The starting design is a 66-residue helical minibinder that rests its second and third helices against a VOC family protein from Actinomycetes, mostly on the target's strands.

Target: MTTLRSTTTRSGVAGIVQVTVPVSDLARSAAWYRDLLGLTYVREFSDAERVTGCALVDWTARYMIALRLRSTIAGAPDLRGEHPIILEATDEAAAERLRARAGELGVAVTGGVHADGTWLEFLDPDGIALRVVHTAAGPSGFLGVGADGFYDAPRLALSGVEARAR

Starting design: MIDYKEIFKEIAEEHNILEMSDDELSKLVSDVVDEYAGEITNSEESILFMVMLVFGLLEYIEEEKQ

A model of the two together, with the target as the first chain:
Amino acid sequence: MTTLRSTTTRSGVAGIVQVTVPVSDLARSAAWYRDLLGLTYVREFSDAERVTGCALVDWTARYMIALRLRSTIAGAPDLRGEHPIILEATDEAAAERLRARAGELGVAVTGGVHADGTWLEFLDPDGIALRVVHTAAGPSGFLGVGADGFYDAPRLALSGVEARAR
Amino acid sequence: MIDYKEIFKEIAEEHNILEMSDDELSKLVSDVVDEYAGEITNSEESILFMVMLVFGLLEYIEEEKQ
């Protein structure tokens, strides 16, 4: 049996519905994510009277962020300086509006504009990085962000098999 | 076996959610979690029900746009 065309229907996963961020203070972080991203707050969650987290929703972009109180997580990861979440802005103007919003909120932002796109990085109250990117090629052209800007496919040597499979 | 899809559709129709703001939708979700999962004492199960409800309502909204 030869290849079943070009698609094995991948894993069957339809996308991400929720990302969980471990935080030290639920109210502070909920306000931060709500105000920066325009999310709406849903509710807290508890185990036997002990608050463990809360949830926020983006009803337009169709994702949720769960904030999980670190003190309730056994072996909680320390994500300071890490970027567990990268979001895509709909266009460059949207990325610029987000930068302006951060300025209004007093939220530190880094990053910049490149010929190939824009990336922004925000540090949440726990020092966890949230990144927002926009590239002309969309996500398929994005390989990452380093100190010097975007990595792209021509800058990374890939095996011939991986390059063909792309 | 509970048919959550049918329950969520009934909730969406009963509350006329297509006229709701995002804040109203989020409040509704919180209220429904209290009502239908009120005896759940495990936060993991409550979170799962909430996620199912949010995406059930999103599916309803998406279908009504077509």

Binder helix 2 runs over the target's W59, V42 and R43. Helix 3 covers the target's F45, M64 and R62 and also reaches W59, while binder S43 hydrogen-bonds to the target's S46, D47 and T52. All structures and outcomes here are computed, not measured: each mutation's effect is inferred from how a model rates the predicted interface. Mutations refer to the binder, and each design is built on and compared with the baseline, the best design so far.

What happens when D22F/L58F places two aromatic rings beside the target's W59?

Prediction: The design underperforms in silico. Both phenylalanines touch W59, but binder residue 58 loses the target's R62. The pose shifts, taking binder L25 off W59 and binder S26 off the target's T40 and V42. The added bulk may be hard to accommodate.

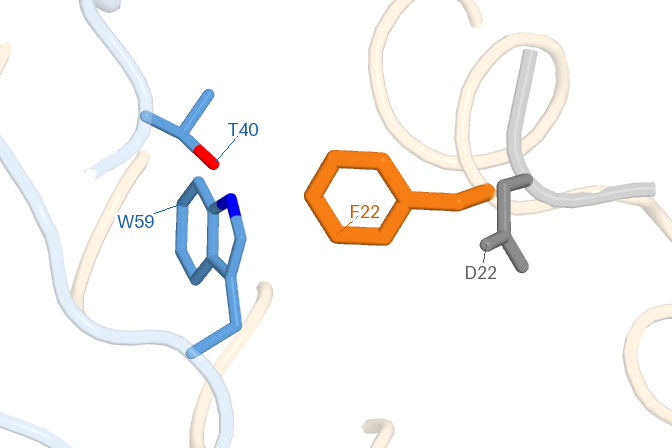
D22F near target T40 and W59, with the old binder laid onto the new pose; in close-ups the old side chain is gray, the new one orange and target residues blue. These views use one predicted model apiece and draw its polar contacts as dashes; the description keeps to bonds found in a majority of the models.

How does L25K, in helix 2, affect the binder?

Prediction: Predicted affinity increases, and L25K enters the baseline. Lysine lies against the target's W59 as leucine did, so the contacts do not explain the gain. Plausibly, its long hydrocarbon stem covers the ring while its charged tip stays in water.

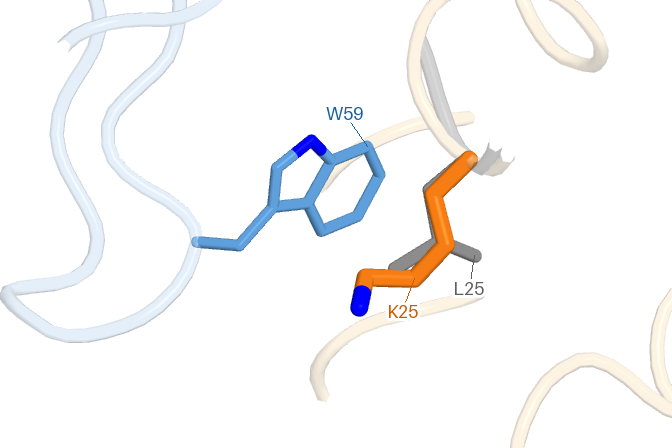
L25K beside target W59.

What does S46A/F55R do to helix 3?

Prediction: The effect is strongly negative. Binder A46 still meets the target's F45. Binder F55 packed against the target's V17, R62 and M64, whereas arginine retains only V17 and brings a positive charge close to R62. Repulsion is a likely cause, although the two mutations are not separated.

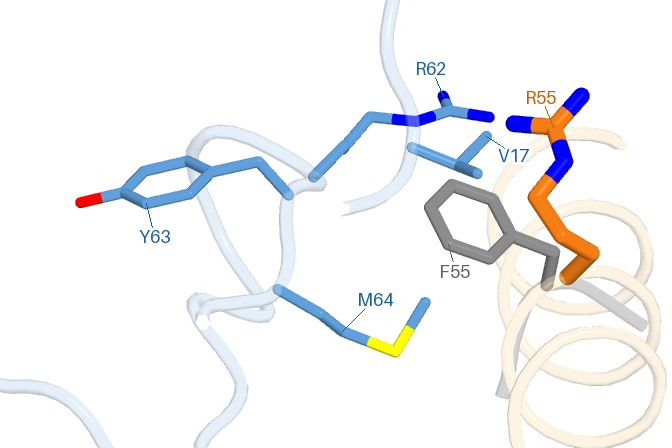
F55R among target V17, R62, Y63 and M64.

How does the interface respond to an acid introduced by V51E?

Prediction: The design is far inferior by the score. Valine only grazed the target's V17, Q18 and M64. Glutamate hydrogen-bonds to Q18, but binder S43 loses its hydrogen bonds to the target's D47. One new bond probably cannot repay the cost of placing a charge in partly nonpolar surroundings.

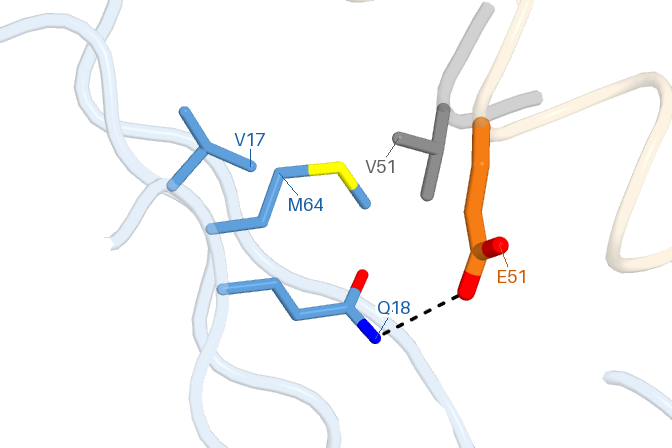
V51E near target V17, Q18 and M64.

What follows from replacing two serines with S30T/S43Y?

Prediction: The design underperforms badly in silico, and the model cannot place it with confidence. Binder S30 had hydrogen-bonded to the target's V42 and R43, and binder S43 to the target's S46, D47 and T52. Such close contacts may leave no room for larger side chains, especially tyrosine, but either mutation could be responsible.

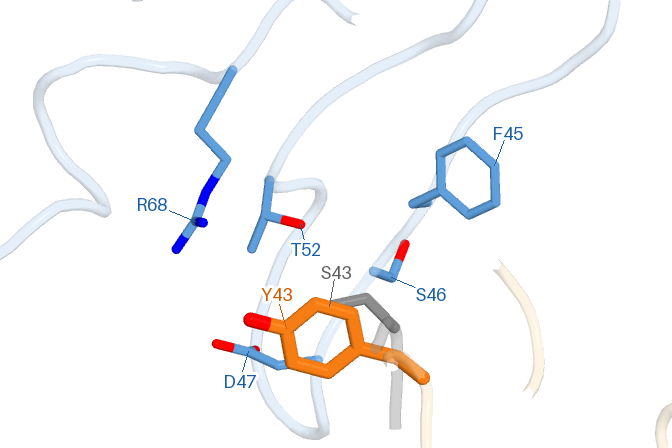
S43Y with target F45, S46, D47, T52 and R68.

Does lengthening an acid with D34E make a difference?

Prediction: Predicted affinity is essentially unchanged, so the baseline keeps D34. Glutamate preserves the salt bridge to the target's R43, though binder S30 loses a backbone hydrogen bond to that residue. The flexible arginine can apparently meet an acid of either length.

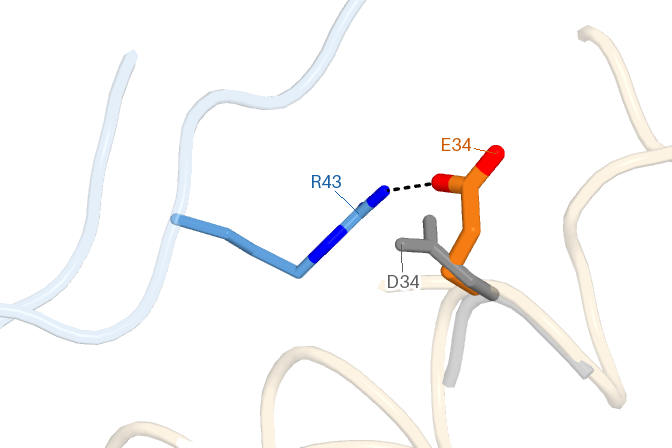
D34E beside target R43.

What about D34Q/F55M, which removes a charge and a ring?

Prediction: The effect is neutral, and neither mutation is kept. Glutamine trades the salt bridge with the target's R43 for a hydrogen bond, and methionine retains only the target's V17. Binder I40 and T41 gain contacts along the target's F45 to D47, perhaps offsetting those losses.

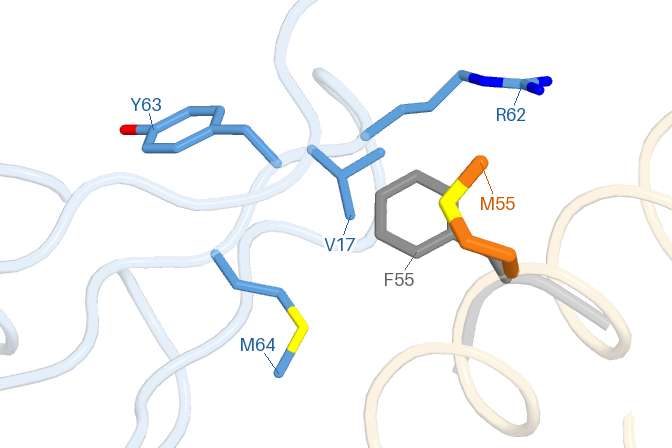
F55M among target V17, R62, Y63 and M64.

How does S46E/I47L fare over the target's F45?

Prediction: It outperforms the baseline in silico, and both mutations are carried forward. Both positions still pack against F45. Glutamate adds a salt bridge to the target's R43 and a hydrogen bond to the backbone of the target's S46, while leucine extends to the target's A66. Charge pairing and a better nonpolar fit may both contribute.

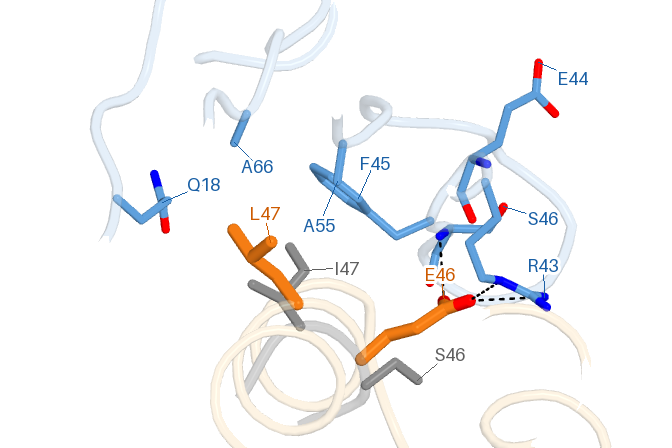
S46E/I47L with target Q18, R43, E44, F45, S46, A55 and A66.

What does D23E change in helix 2?

Prediction: The design is level with the baseline and is not adopted. Aspartate only brushed the target's T40, and the longer glutamate packs against it. This peripheral contact seems to count for little.

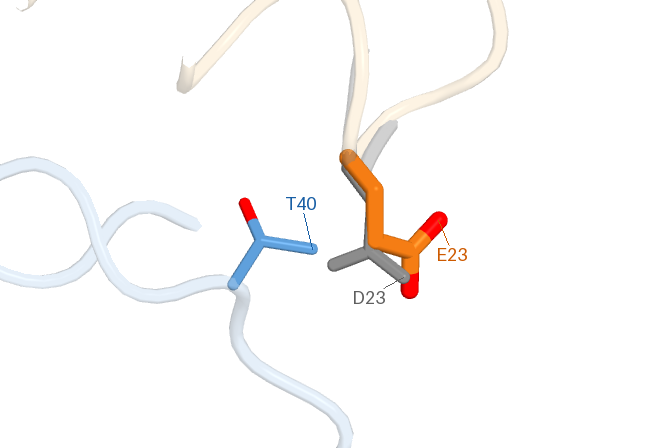
D23E beside target T40.

What is the effect of the polar pair L47Y/E59N?

Prediction: Predicted affinity decreases. Tyrosine keeps leucine's contacts with the target's F45 and A66 and hydrogen-bonds to its Q18. Asparagine bonds to the target's R62, which glutamate hardly reached. However, binder S43 loses its packing on F45 and its backbone pairing with the target's S46, so the new bonds may come at the expense of existing ones.

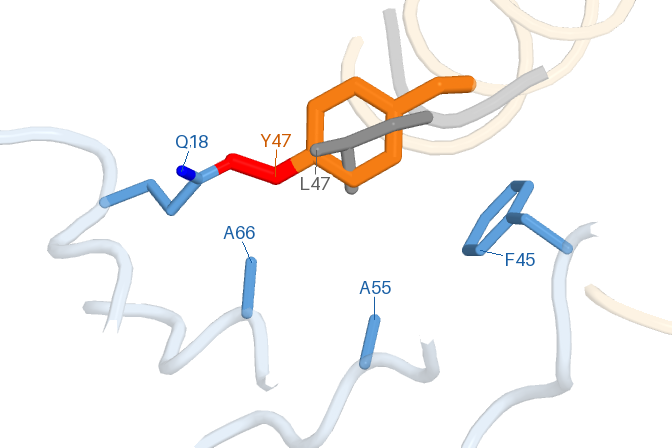
L47Y with target Q18, F45, A55 and A66.

And how does L47Y behave alone?

Prediction: It too is inferior by the score, so a loss does not require E59N. Tyrosine again bonds to the target's Q18, but now misses its A66. Binder S43 again leaves the target's F45, and binder S30 stops packing on the target's V42 and R43. The large ring probably disturbs how both helices sit.

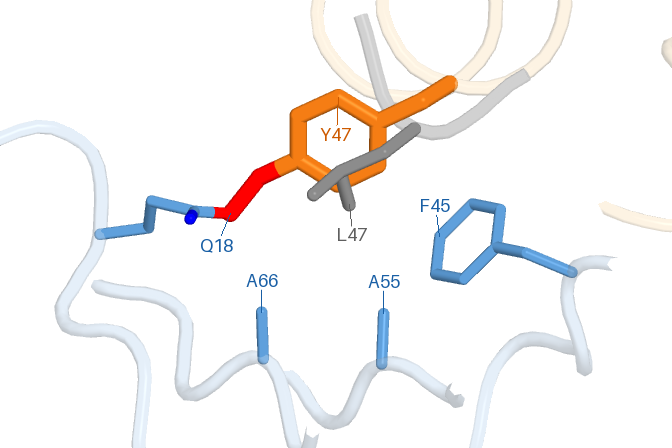
L47Y alone, with target Q18, F45, A55 and A66.

What does K25N/L58F do around the target's W59?

Prediction: The effect is negative. Both new residues touch W59, and phenylalanine keeps the target's R62 while adding its V57. The contacts offer no clear explanation. Both designs containing L58F have underperformed, but each carried another mutation.

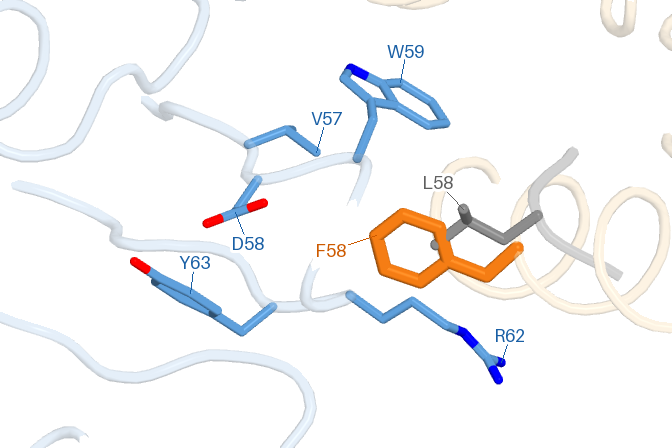
L58F with target V57, D58, W59, R62 and Y63.

What if that leucine is made smaller, with L58A?

Prediction: Predicted affinity falls. Alanine still touches the target's W59 and R62, but a methyl group presumably buries much less of their surface than leucine does. The same partners need not mean the same quality of packing.

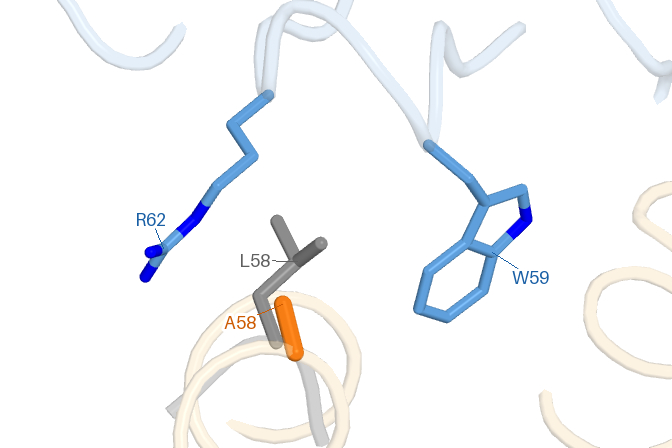
L58A beside target W59 and R62.

How does removing a side chain with K25G play out?

Prediction: The design underperforms in silico. Glycine scarcely reaches the target's W59. Binder S30 and M50 also lose the target's V42, and binder V54 loses its V57. Besides uncovering the tryptophan, glycine may loosen helix 2.

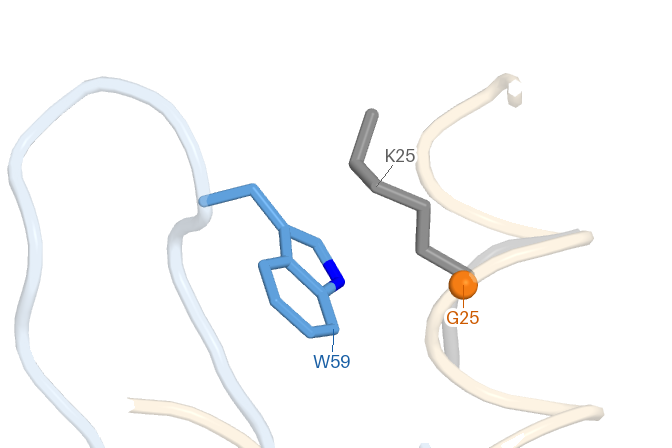
K25G beside target W59.

What comes of combining a ring and a shorter acid in D22Y/E46D?

Prediction: The effect is strongly negative, with no reliable pose to inspect. Aspartate may be too short to reach the target's R43 and S46 backbone as glutamate did, or tyrosine may crowd the target's W59, which D22 touched. This design cannot distinguish the two explanations.

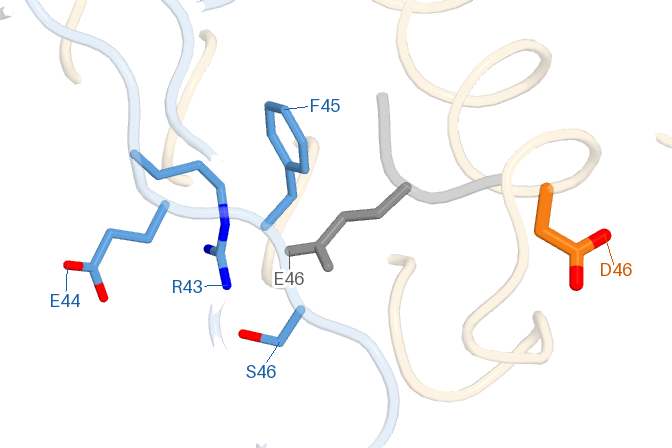
E46D with target R43, E44, F45 and S46, the variant laid onto the baseline's pose.

How does the design respond to L47A?

Prediction: It is inferior by the score. Alanine keeps the target's F45 but cannot reach its A66. Nearby, binder M50 loses the target's V42 and A55, and binder V51 loses its Q18. Together with the tyrosine result, this suggests that position 47 suits a medium-sized nonpolar side chain.

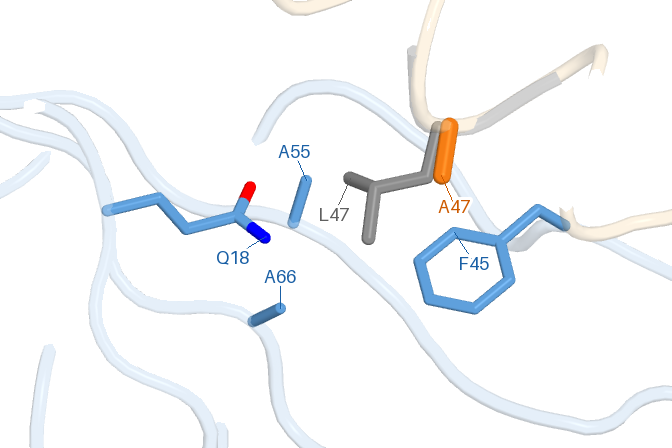
L47A with target Q18, F45, A55 and A66.

What does L47T/V51A do along the same face of helix 3?

Prediction: Predicted affinity decreases. Threonine holds the target's F45 but loses its A66, and alanine gives up valine's packing on the target's Q18 and M64. Binder E46 also loses its hydrogen bond to the target's backbone. The smaller pair probably leaves this patch underfilled.

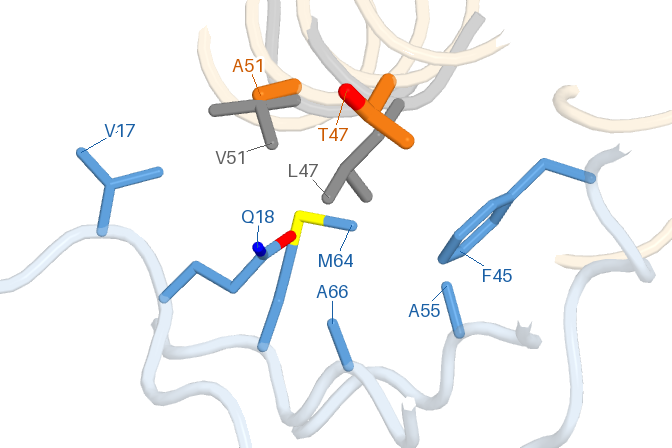
L47T/V51A with target V17, Q18, F45, A55, M64 and A66.

Does N42G, in the loop before helix 3, matter?

Prediction: The design performs much like the baseline, which stays as it is. Asparagine and glycine both only skim the target's S46 and D47, so this side chain appears dispensable. Binder E59 gains a salt bridge to the target's R62 and binder S30 loses the target's V42, with no net effect.

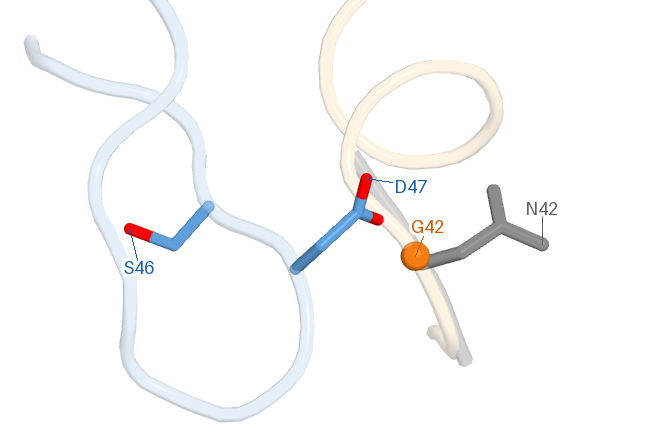
N42G near target S46 and D47.

The best design overall is L25K/S46E/I47L. It is far superior to the start by the score, and its interface is predicted with confidence.

Final design: MIDYKEIFKEIAEEHNILEMSDDEKSKLVSDVVDEYAGEITNSEEELLFMVMLVFGLLEYIEEEKQ

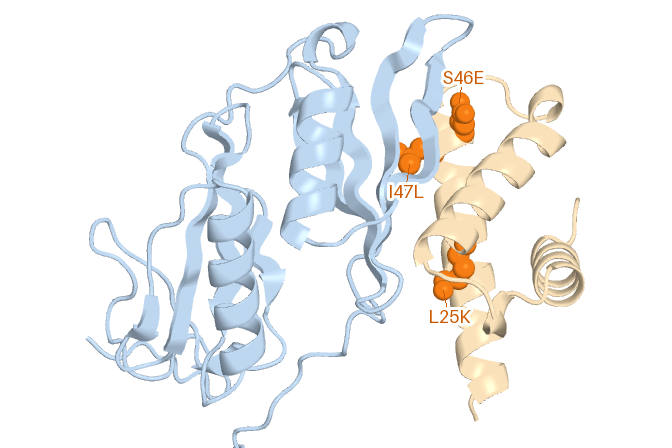
The whole final complex, with the target pale blue, the binder pale orange and the side chains that differ from the start as orange spheres.

Against this target, the predictions favor well-fitted nonpolar packing bordered by polar contacts. The target's W59 is best covered by lysine at binder position 25 and leucine at 58. The patch around the target's F45, A66 and M64 favors binder L47 and V51, with an uncharged, nonpolar residue at 55. Binder V29, M50, V54 and L57 complete the packing, though they are never varied.

On the polar side, the favored design pairs the target's R43 with glutamate at binder position 46 and an acid of either length at 34. It also keeps binder S26, S30 and S43 for close hydrogen bonds. Binder positions 23 and 42 appear tolerant.

The predictions argue against an acid at binder position 51, tyrosine at 47, and stripping down the side chains at 25, 47 or 58. With less certainty, because these appear only in paired mutations, they also disfavor a positive charge at 55 beside the target's R62, and aromatic rings at 22, 43 or 58.